Mutations in a nanobody against the acetolactate synthase small subunit

The target is the acetolactate synthase small subunit from Bacteroidota, possibly a single domain of it.

Target sequence: MKEKRFKLSVFTENMPGMLSRITIIFTRRKINIESLNVSESEVKGISRFKIVVHTSEEQIIKITKQLEKQVDVLKANYYSESDMLLQGLEGTKFSKNTIN

Starting nanobody, numbered sequentially along its chain: QVQLQESGGGLVQPGGSLRLSCAASGTGARIAIAGWYRQAPGKERELVASIIVKGETDYAESVEGRFTISRDNVKNTLYLQMNSLKPEDTAMYYCRDELTESWGQGTQVTVSS

The predicted pose of the binder on its target:
Amino acid sequence: MKEKRFKLSVFTENMPGMLSRITIIFTRRKINIESLNVSESEVKGISRFKIVVHTSEEQIIKITKQLEKQVDVLKANYYSESDMLLQGLEGTKFSKNTIN
Amino acid sequence: QVQLQESGGGLVQPGGSLRLSCAASGTGARIAIAGWYRQAPGKERELVASIIVKGETDYAESVEGRFTISRDNVKNTLYLQMNSLKPEDTAMYYCRDELTESWGQGTQVTVSS
Repeated sequence: MKEKRFKLSVFTENMPGMLSRITIIFTRRKINIESLNVSESEVKGISRFKIVVHTSEEQIIKITKQLEKQVDVLKANYYSESDMLLQGLEGTKFSKNTIN
Repeated sequence: QVQLQESGGGLVQPGGSLRLSCAASGTGARIAIAGWYRQAPGKERELVASIIVKGETDYAESVEGRFTISRDNVKNTLYLQMNSLKPEDTAMYYCRDELTESWGQGTQVTVSS
């Protein structure tokens, strides 16, 4: 299987223990998290997890579906490395590189 | 994938009103958590109003009391009622579906005497 770098954007309600509940999904699949950033989104009460992993597309699809089954996970989105470059999701100014 | 289309912008005199609309379509096009953003020339895009699943709203201080965000869950449409418009409200206005991270293409609002 071909592995790629993916960025996940996971939105949750602000609940205790969300970090542990999210990261265990990766641990159980033996997938290393290359980076993880947690911040409050621009909308109050909603947290956003930015998670970068290197895995197969088959695995990222399963992970996003599993994340969305968790209580208090509102949505999980994933983007490939090429999508990140086109959409400016690598932490540069988002408006200049966003494709919608 | 969600597609968002804004409408309702235009030219208006100070003190006037406009109502912006944002129609959502596509897979996952249930607007649950959304916002209106604006970007004036040479400025960064800023959040002006947001609404969450339970209908709780929040506003930037500069627009509070003048703008009202609302949502029609049947039509899957987000609205921004803008009253008492000022020249400093001049900007391109965008809607965003916060959960899918989708943006509309924007609608221009120009407030000029």

Every structure and binding effect described here is computed, and nothing has been measured.

The binder's D58, in CDR2, lies against target K44 and forms a salt bridge with it. Can you tell me whether D58K improves or worsens predicted binding? It worsens it, and the starting design remains our template. The variant finds no reliable binding position, probably because an attraction between opposite charges becomes a repulsion between lysines.

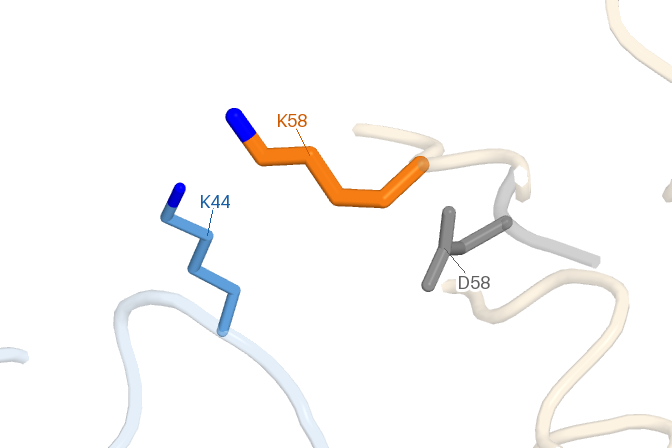
D58K beside target K44, with the old side chain in gray, the new one in orange and the target in blue. Only one of the repeated predictions is pictured each time, with dashes for its possible hydrogen bonds; only those that persist from model to model count as bonds in the text.

In CDR3, the binder's L99 rests against target F11, L74 and K75, and its backbone hydrogen-bonds to N77. How would you classify the predicted effect of L99W: enhancing, neutral or detrimental? Detrimental, so we keep leucine. No convincing complex emerges. Tryptophan is also hydrophobic, but its broad, rigid rings may not fit here.

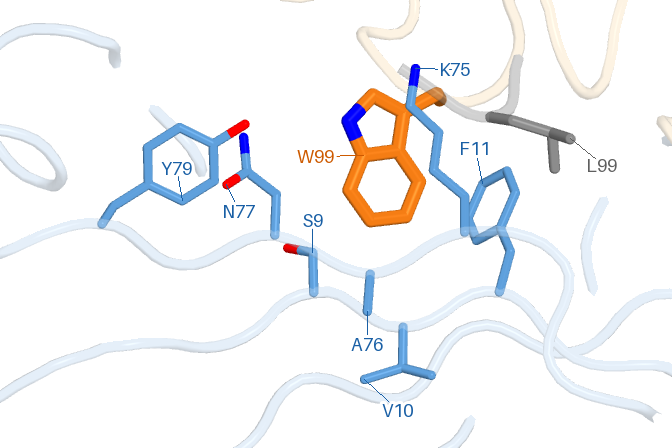
L99W with target residues including F11, K75 and N77.

The binder's E101, also in CDR3, hydrogen-bonds to target S9, N77 and Y79, leans on F11 and forms a salt bridge with R48. In what direction, if any, would E101R move predicted binding? Downward, and glutamate stays. The placement becomes uncertain. Arginine would bring a positive charge toward R48, and it likely cannot replace a carboxylate as a hydrogen-bond acceptor.

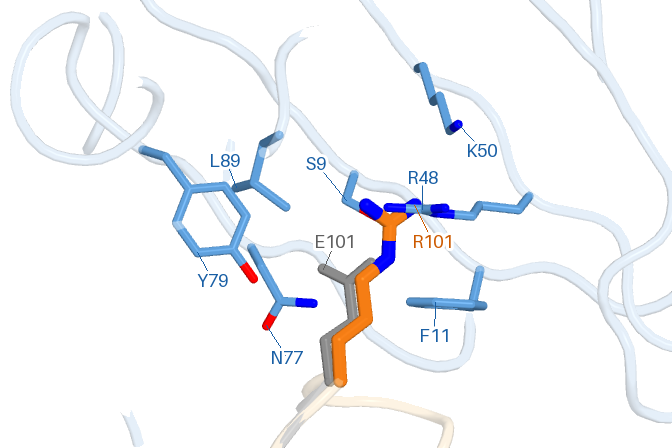
E101R laid onto the template's pose, with target residues including S9, R48, N77 and Y79.

The binder's E98, in CDR3, sits against target V43. Could you say whether E98V is a favorable change for predicted binding? Yes, favorable, and this variant becomes the template. Valine touches target F11 and E42 as well as V43. Binder R96 gains a salt bridge to E42, while binder L47 and D58 lose their packing against E42 and K44, respectively. Valine plausibly suits the nonpolar F11 and V43, and removing an acid near E42 may ease repulsion.

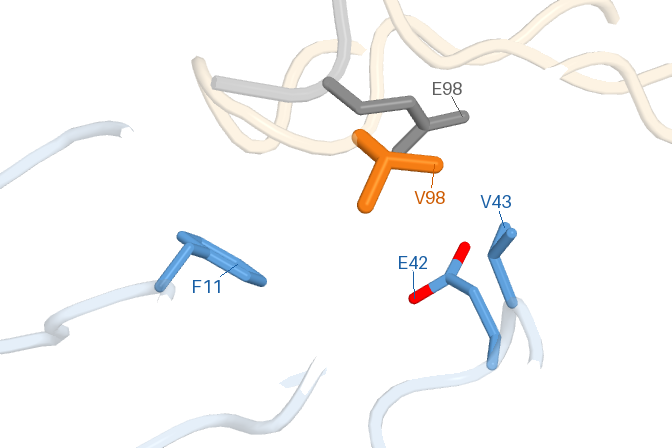
E98V with target F11, E42 and V43.

Return to binder E101, with its polar links to target S9, R48, N77 and Y79. Does E101Y improve or worsen modelled binding? It worsens it greatly, and we discard it. No dependable pose is found. Tyrosine can hydrogen-bond, but it is bulky and uncharged, so it probably cannot reproduce that network.

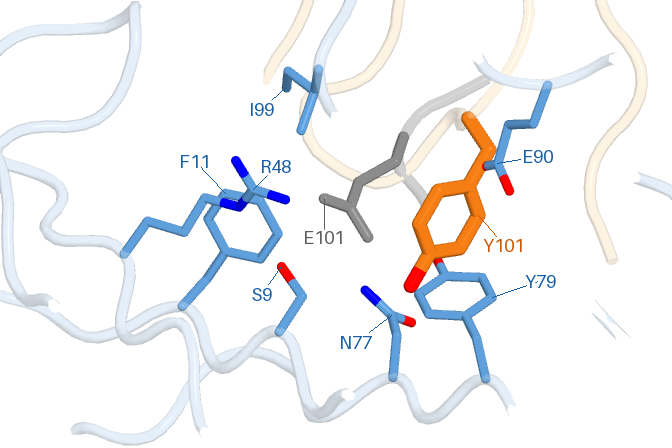
E101Y laid onto the template's pose, with target residues including S9, F11, R48 and Y79.

Take the same glutamate, paired with target R48. Is E101A expected to be enhancing, neutral or detrimental? Strongly detrimental, so the template stands. Again the binder has no settled position. Alanine is too small to crowd anything, which suggests that losing the glutamate's interactions is costly in itself.

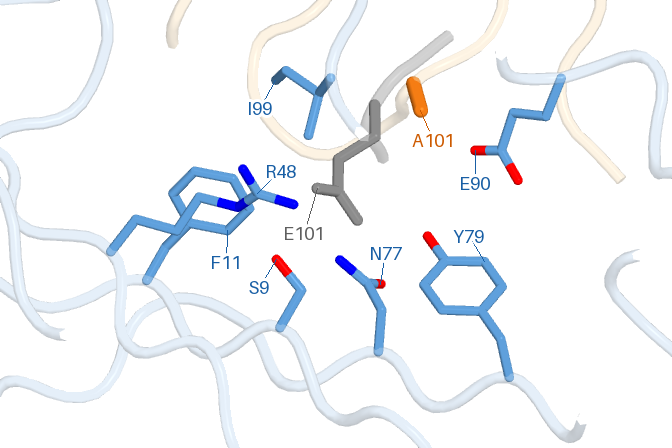
E101A laid onto the template's pose, with target residues including S9, R48, N77 and Y79.

The binder's T100, in CDR3, only grazes target Y79. Which way, if any, would T100L move predicted binding? Sharply downward, and we leave it behind. The variant cannot be placed with confidence. So faint a contact does not explain the loss; perhaps a larger nonpolar side chain disturbs the loop carrying L99 and E101.

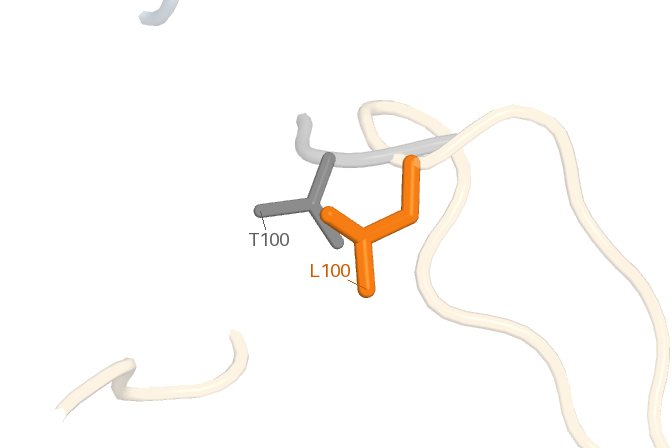
T100L, with no target residue close enough to be drawn.

In the current template, binder D58 makes only glancing contact with target K44. Is D58Q a favorable change for computed binding? It is about neutral, so aspartate stays. The binder shifts, and glutamine lies against K44. A negative charge seems dispensable here, although the positive one tried earlier fared poorly.

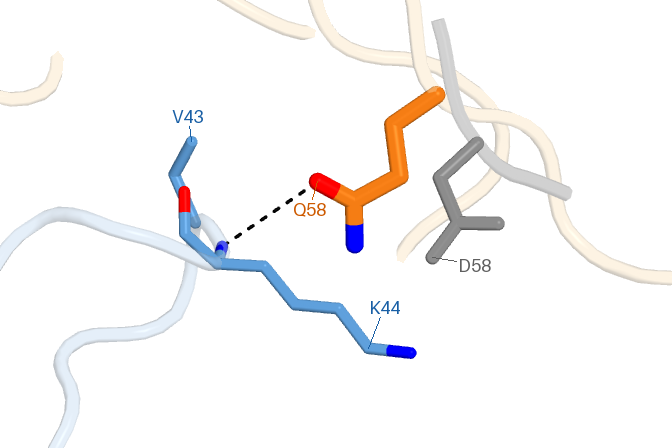
D58Q with target V43 and K44.

Binder L99 still contacts target F11, L74 and K75, with its backbone bonded to N77. Does L99V improve or worsen predicted binding? Neither; it looks neutral, and we retain leucine. Valine keeps F11 and K75 but loses L74 and the backbone bond. As the pose moves, binder A32 reaches K75 and binder I33 trades I46 for F11 and L74, while binder V98 loses F11 and E101 loses S9. The gains and losses may roughly cancel.

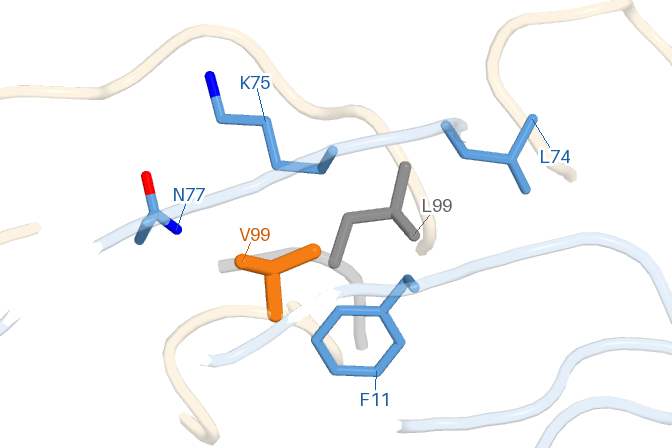
L99V with target F11, L74, K75 and N77.

Consider that leucine again, against target F11, L74 and K75. How would you classify L99M for predicted affinity? Strongly detrimental, and the template is unchanged. No trustworthy arrangement appears. Methionine is close to leucine in size but unbranched and more flexible, so shape may matter as well as hydrophobicity.

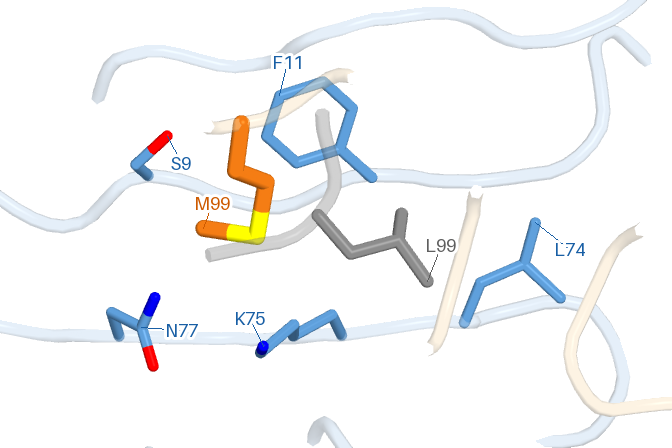
L99M with target S9, F11, L74, K75 and N77.

Binder E101 accepts hydrogen bonds from the target and pairs with its R48. In what direction would E101K move expected binding? Far downward, so it is not kept. The complex is left uncertain. Like arginine, lysine reverses the charge and is probably repelled by R48.

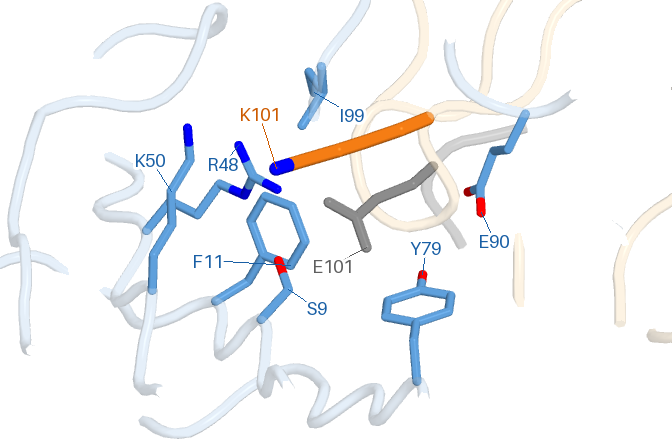
E101K laid onto the template's pose, with target residues including S9, R48, K50 and Y79.

Binder T100 has just its light touch on target Y79. Is T100N a favorable change for predicted binding? Yes, favorable, and the template now carries E98V/T100N. The pose adjusts, and asparagine hydrogen-bonds to target K75. Asparagine resembles leucine in shape, so their opposite outcomes suggest that this position prefers a polar group.

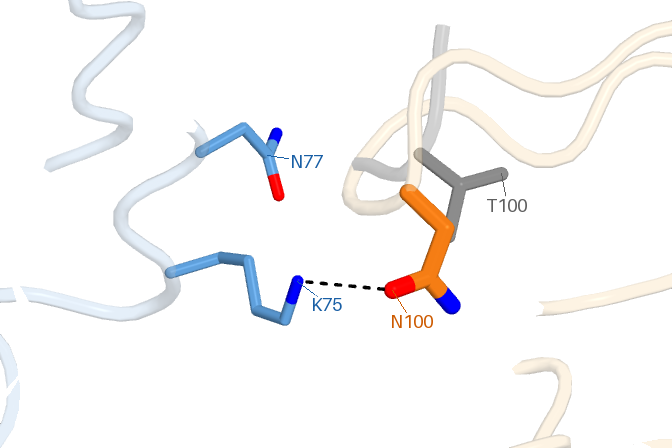
T100N with target K75 and N77.

The binder's V98 nestles against target F11, E42 and V43. Does V98P improve or worsen modelled binding? It worsens it greatly, and valine stays. No firm pose results. Proline restricts the backbone and removes its amide hydrogen, which may distort the neighboring stretch of CDR3.

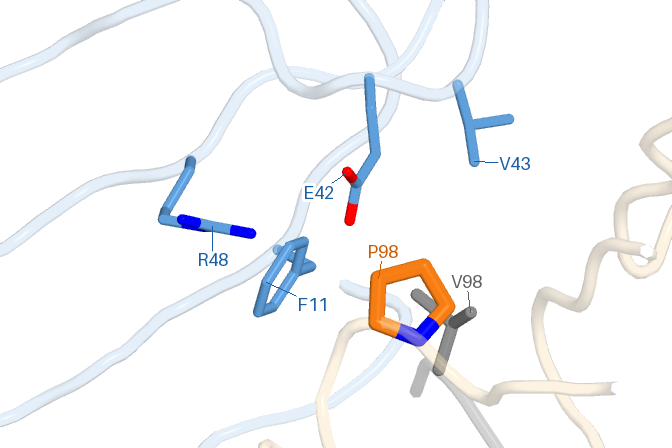
V98P with target F11, E42, V43 and R48.

Back to binder L99, which touches target F11, L74 and K75 and bonds to N77. Is L99S predicted to be enhancing, neutral or detrimental? Strongly detrimental, so leucine remains. Serine keeps F11, K75 and the backbone bond, but loses L74, and the binder moves. Binder R30 gains a hydrogen bond to the L74 backbone, A32 meets K75, and I33 swaps I46 for F11, while binder E101 loses F11 and N77. Valine tolerated a shift, so serine's cost may come from covering this nonpolar patch poorly.

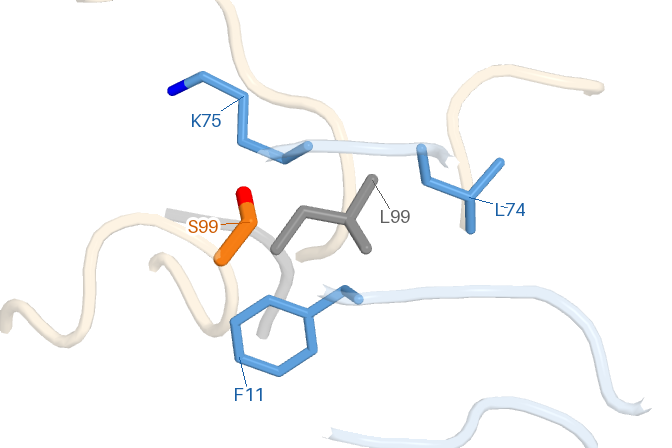
L99S with target F11, L74 and K75.

In this template, binder E101 keeps its polar network and lies against both target F11 and Y79. Which way would E101Q move predicted binding? Steeply downward, and we keep glutamate. The variant has no credible pose. Glutamine has nearly the same shape and can still hydrogen-bond, which points to the negative charge as the feature that matters.

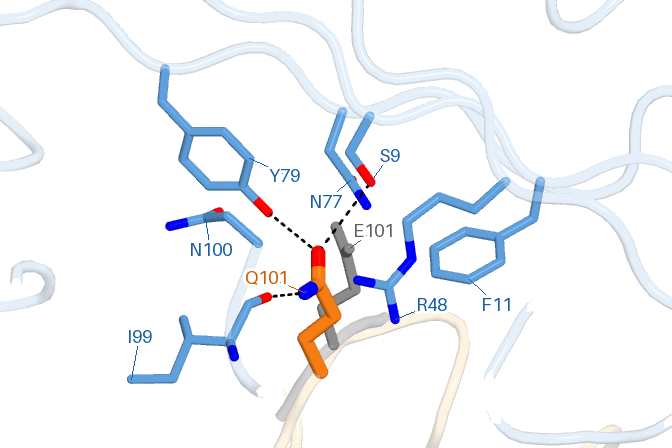
E101Q with target residues including S9, F11, R48, N77 and Y79.

In CDR1, the binder's I33 contacts target V43 and I46. Could you say whether I33V is favorable for predicted binding? Yes, favorable, and it joins the template. Valine keeps V43 and gives up I46, while binder S50 comes into contact with V43. The shorter side chain may let the surfaces settle together, though the contacts alone do not establish why it helps.

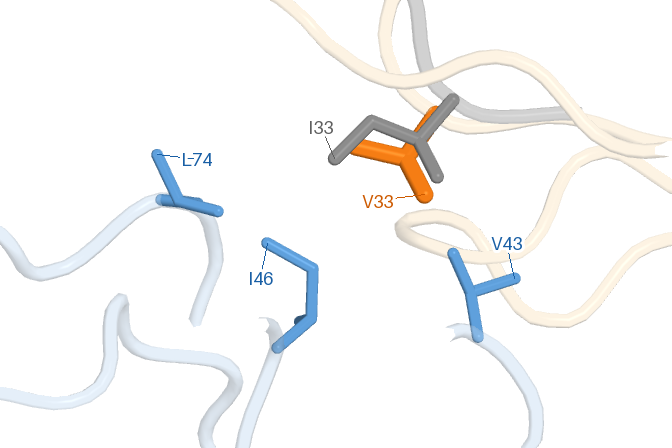
I33V with target V43, I46 and L74.

Binder E101 still engages target S9, F11, R48, N77 and Y79. Does E101G improve or worsen computed binding? It worsens it greatly, and the template stands. Glycine makes no lasting contact, and the pose changes. Binder V33 and I52 reach target I46, and binder K54 pairs with target E13. However, binder D58 loses the salt bridge to K44 that it has in this template, V98 loses F11, and L99 loses its backbone bond to N77. The glutamate appears to hold the surrounding interface in place.

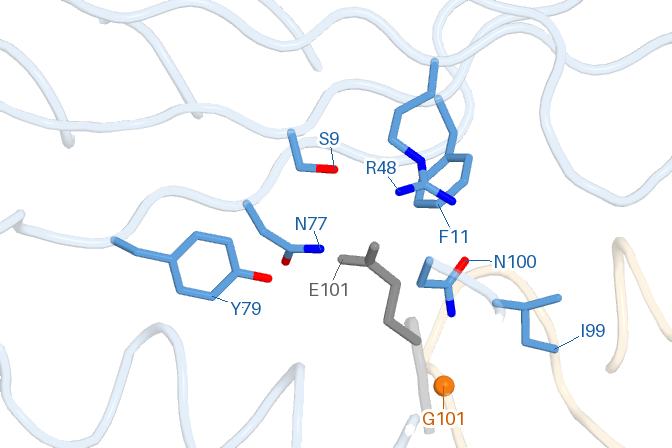
E101G with target residues including S9, F11, R48, N77 and Y79.

The best design overall carries I33V/E98V/T100N. It is predicted to bind far better than the starting nanobody, with a confidently modelled interface.

Final sequence: QVQLQESGGGLVQPGGSLRLSCAASGTGARIAVAGWYRQAPGKERELVASIIVKGETDYAESVEGRFTISRDNVKNTLYLQMNSLKPEDTAMYYCRDVLNESWGQGTQVTVSS

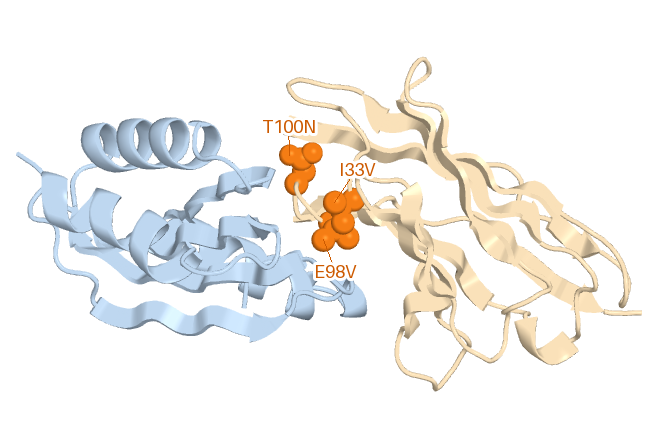
The whole final complex, with the target in pale blue, the binder in pale orange and the side chains that differ from the start as orange spheres.

What, then, does this target want from a binder? Above all, the predictions favor glutamate at binder position 101, paired with target R48 and hydrogen-bonded to S9, N77 and Y79 on the target's strands. Every replacement tried fares worse. Beside target F11, they favor branched hydrophobic side chains: valine at binder position 98, and leucine or valine at 99. They also favor asparagine at 100, bonding to target K75, and valine at 33, against target V43.

Along the target's loop, binder R96 pairs with E42 and binder D58 with K44, although glutamine served about as well at 58. In the framework, binder Y37 hydrogen-bonds to target E42, binder Y94 and W103 rest on target F94, and W103 hydrogen-bonds to target T98 and the F94 backbone. R96 and these framework residues were never varied, so their importance is untested.

The predictions argue against positive charge facing target K44 or R48, proline at binder position 98, tryptophan, methionine or serine at 99, and leucine at 100.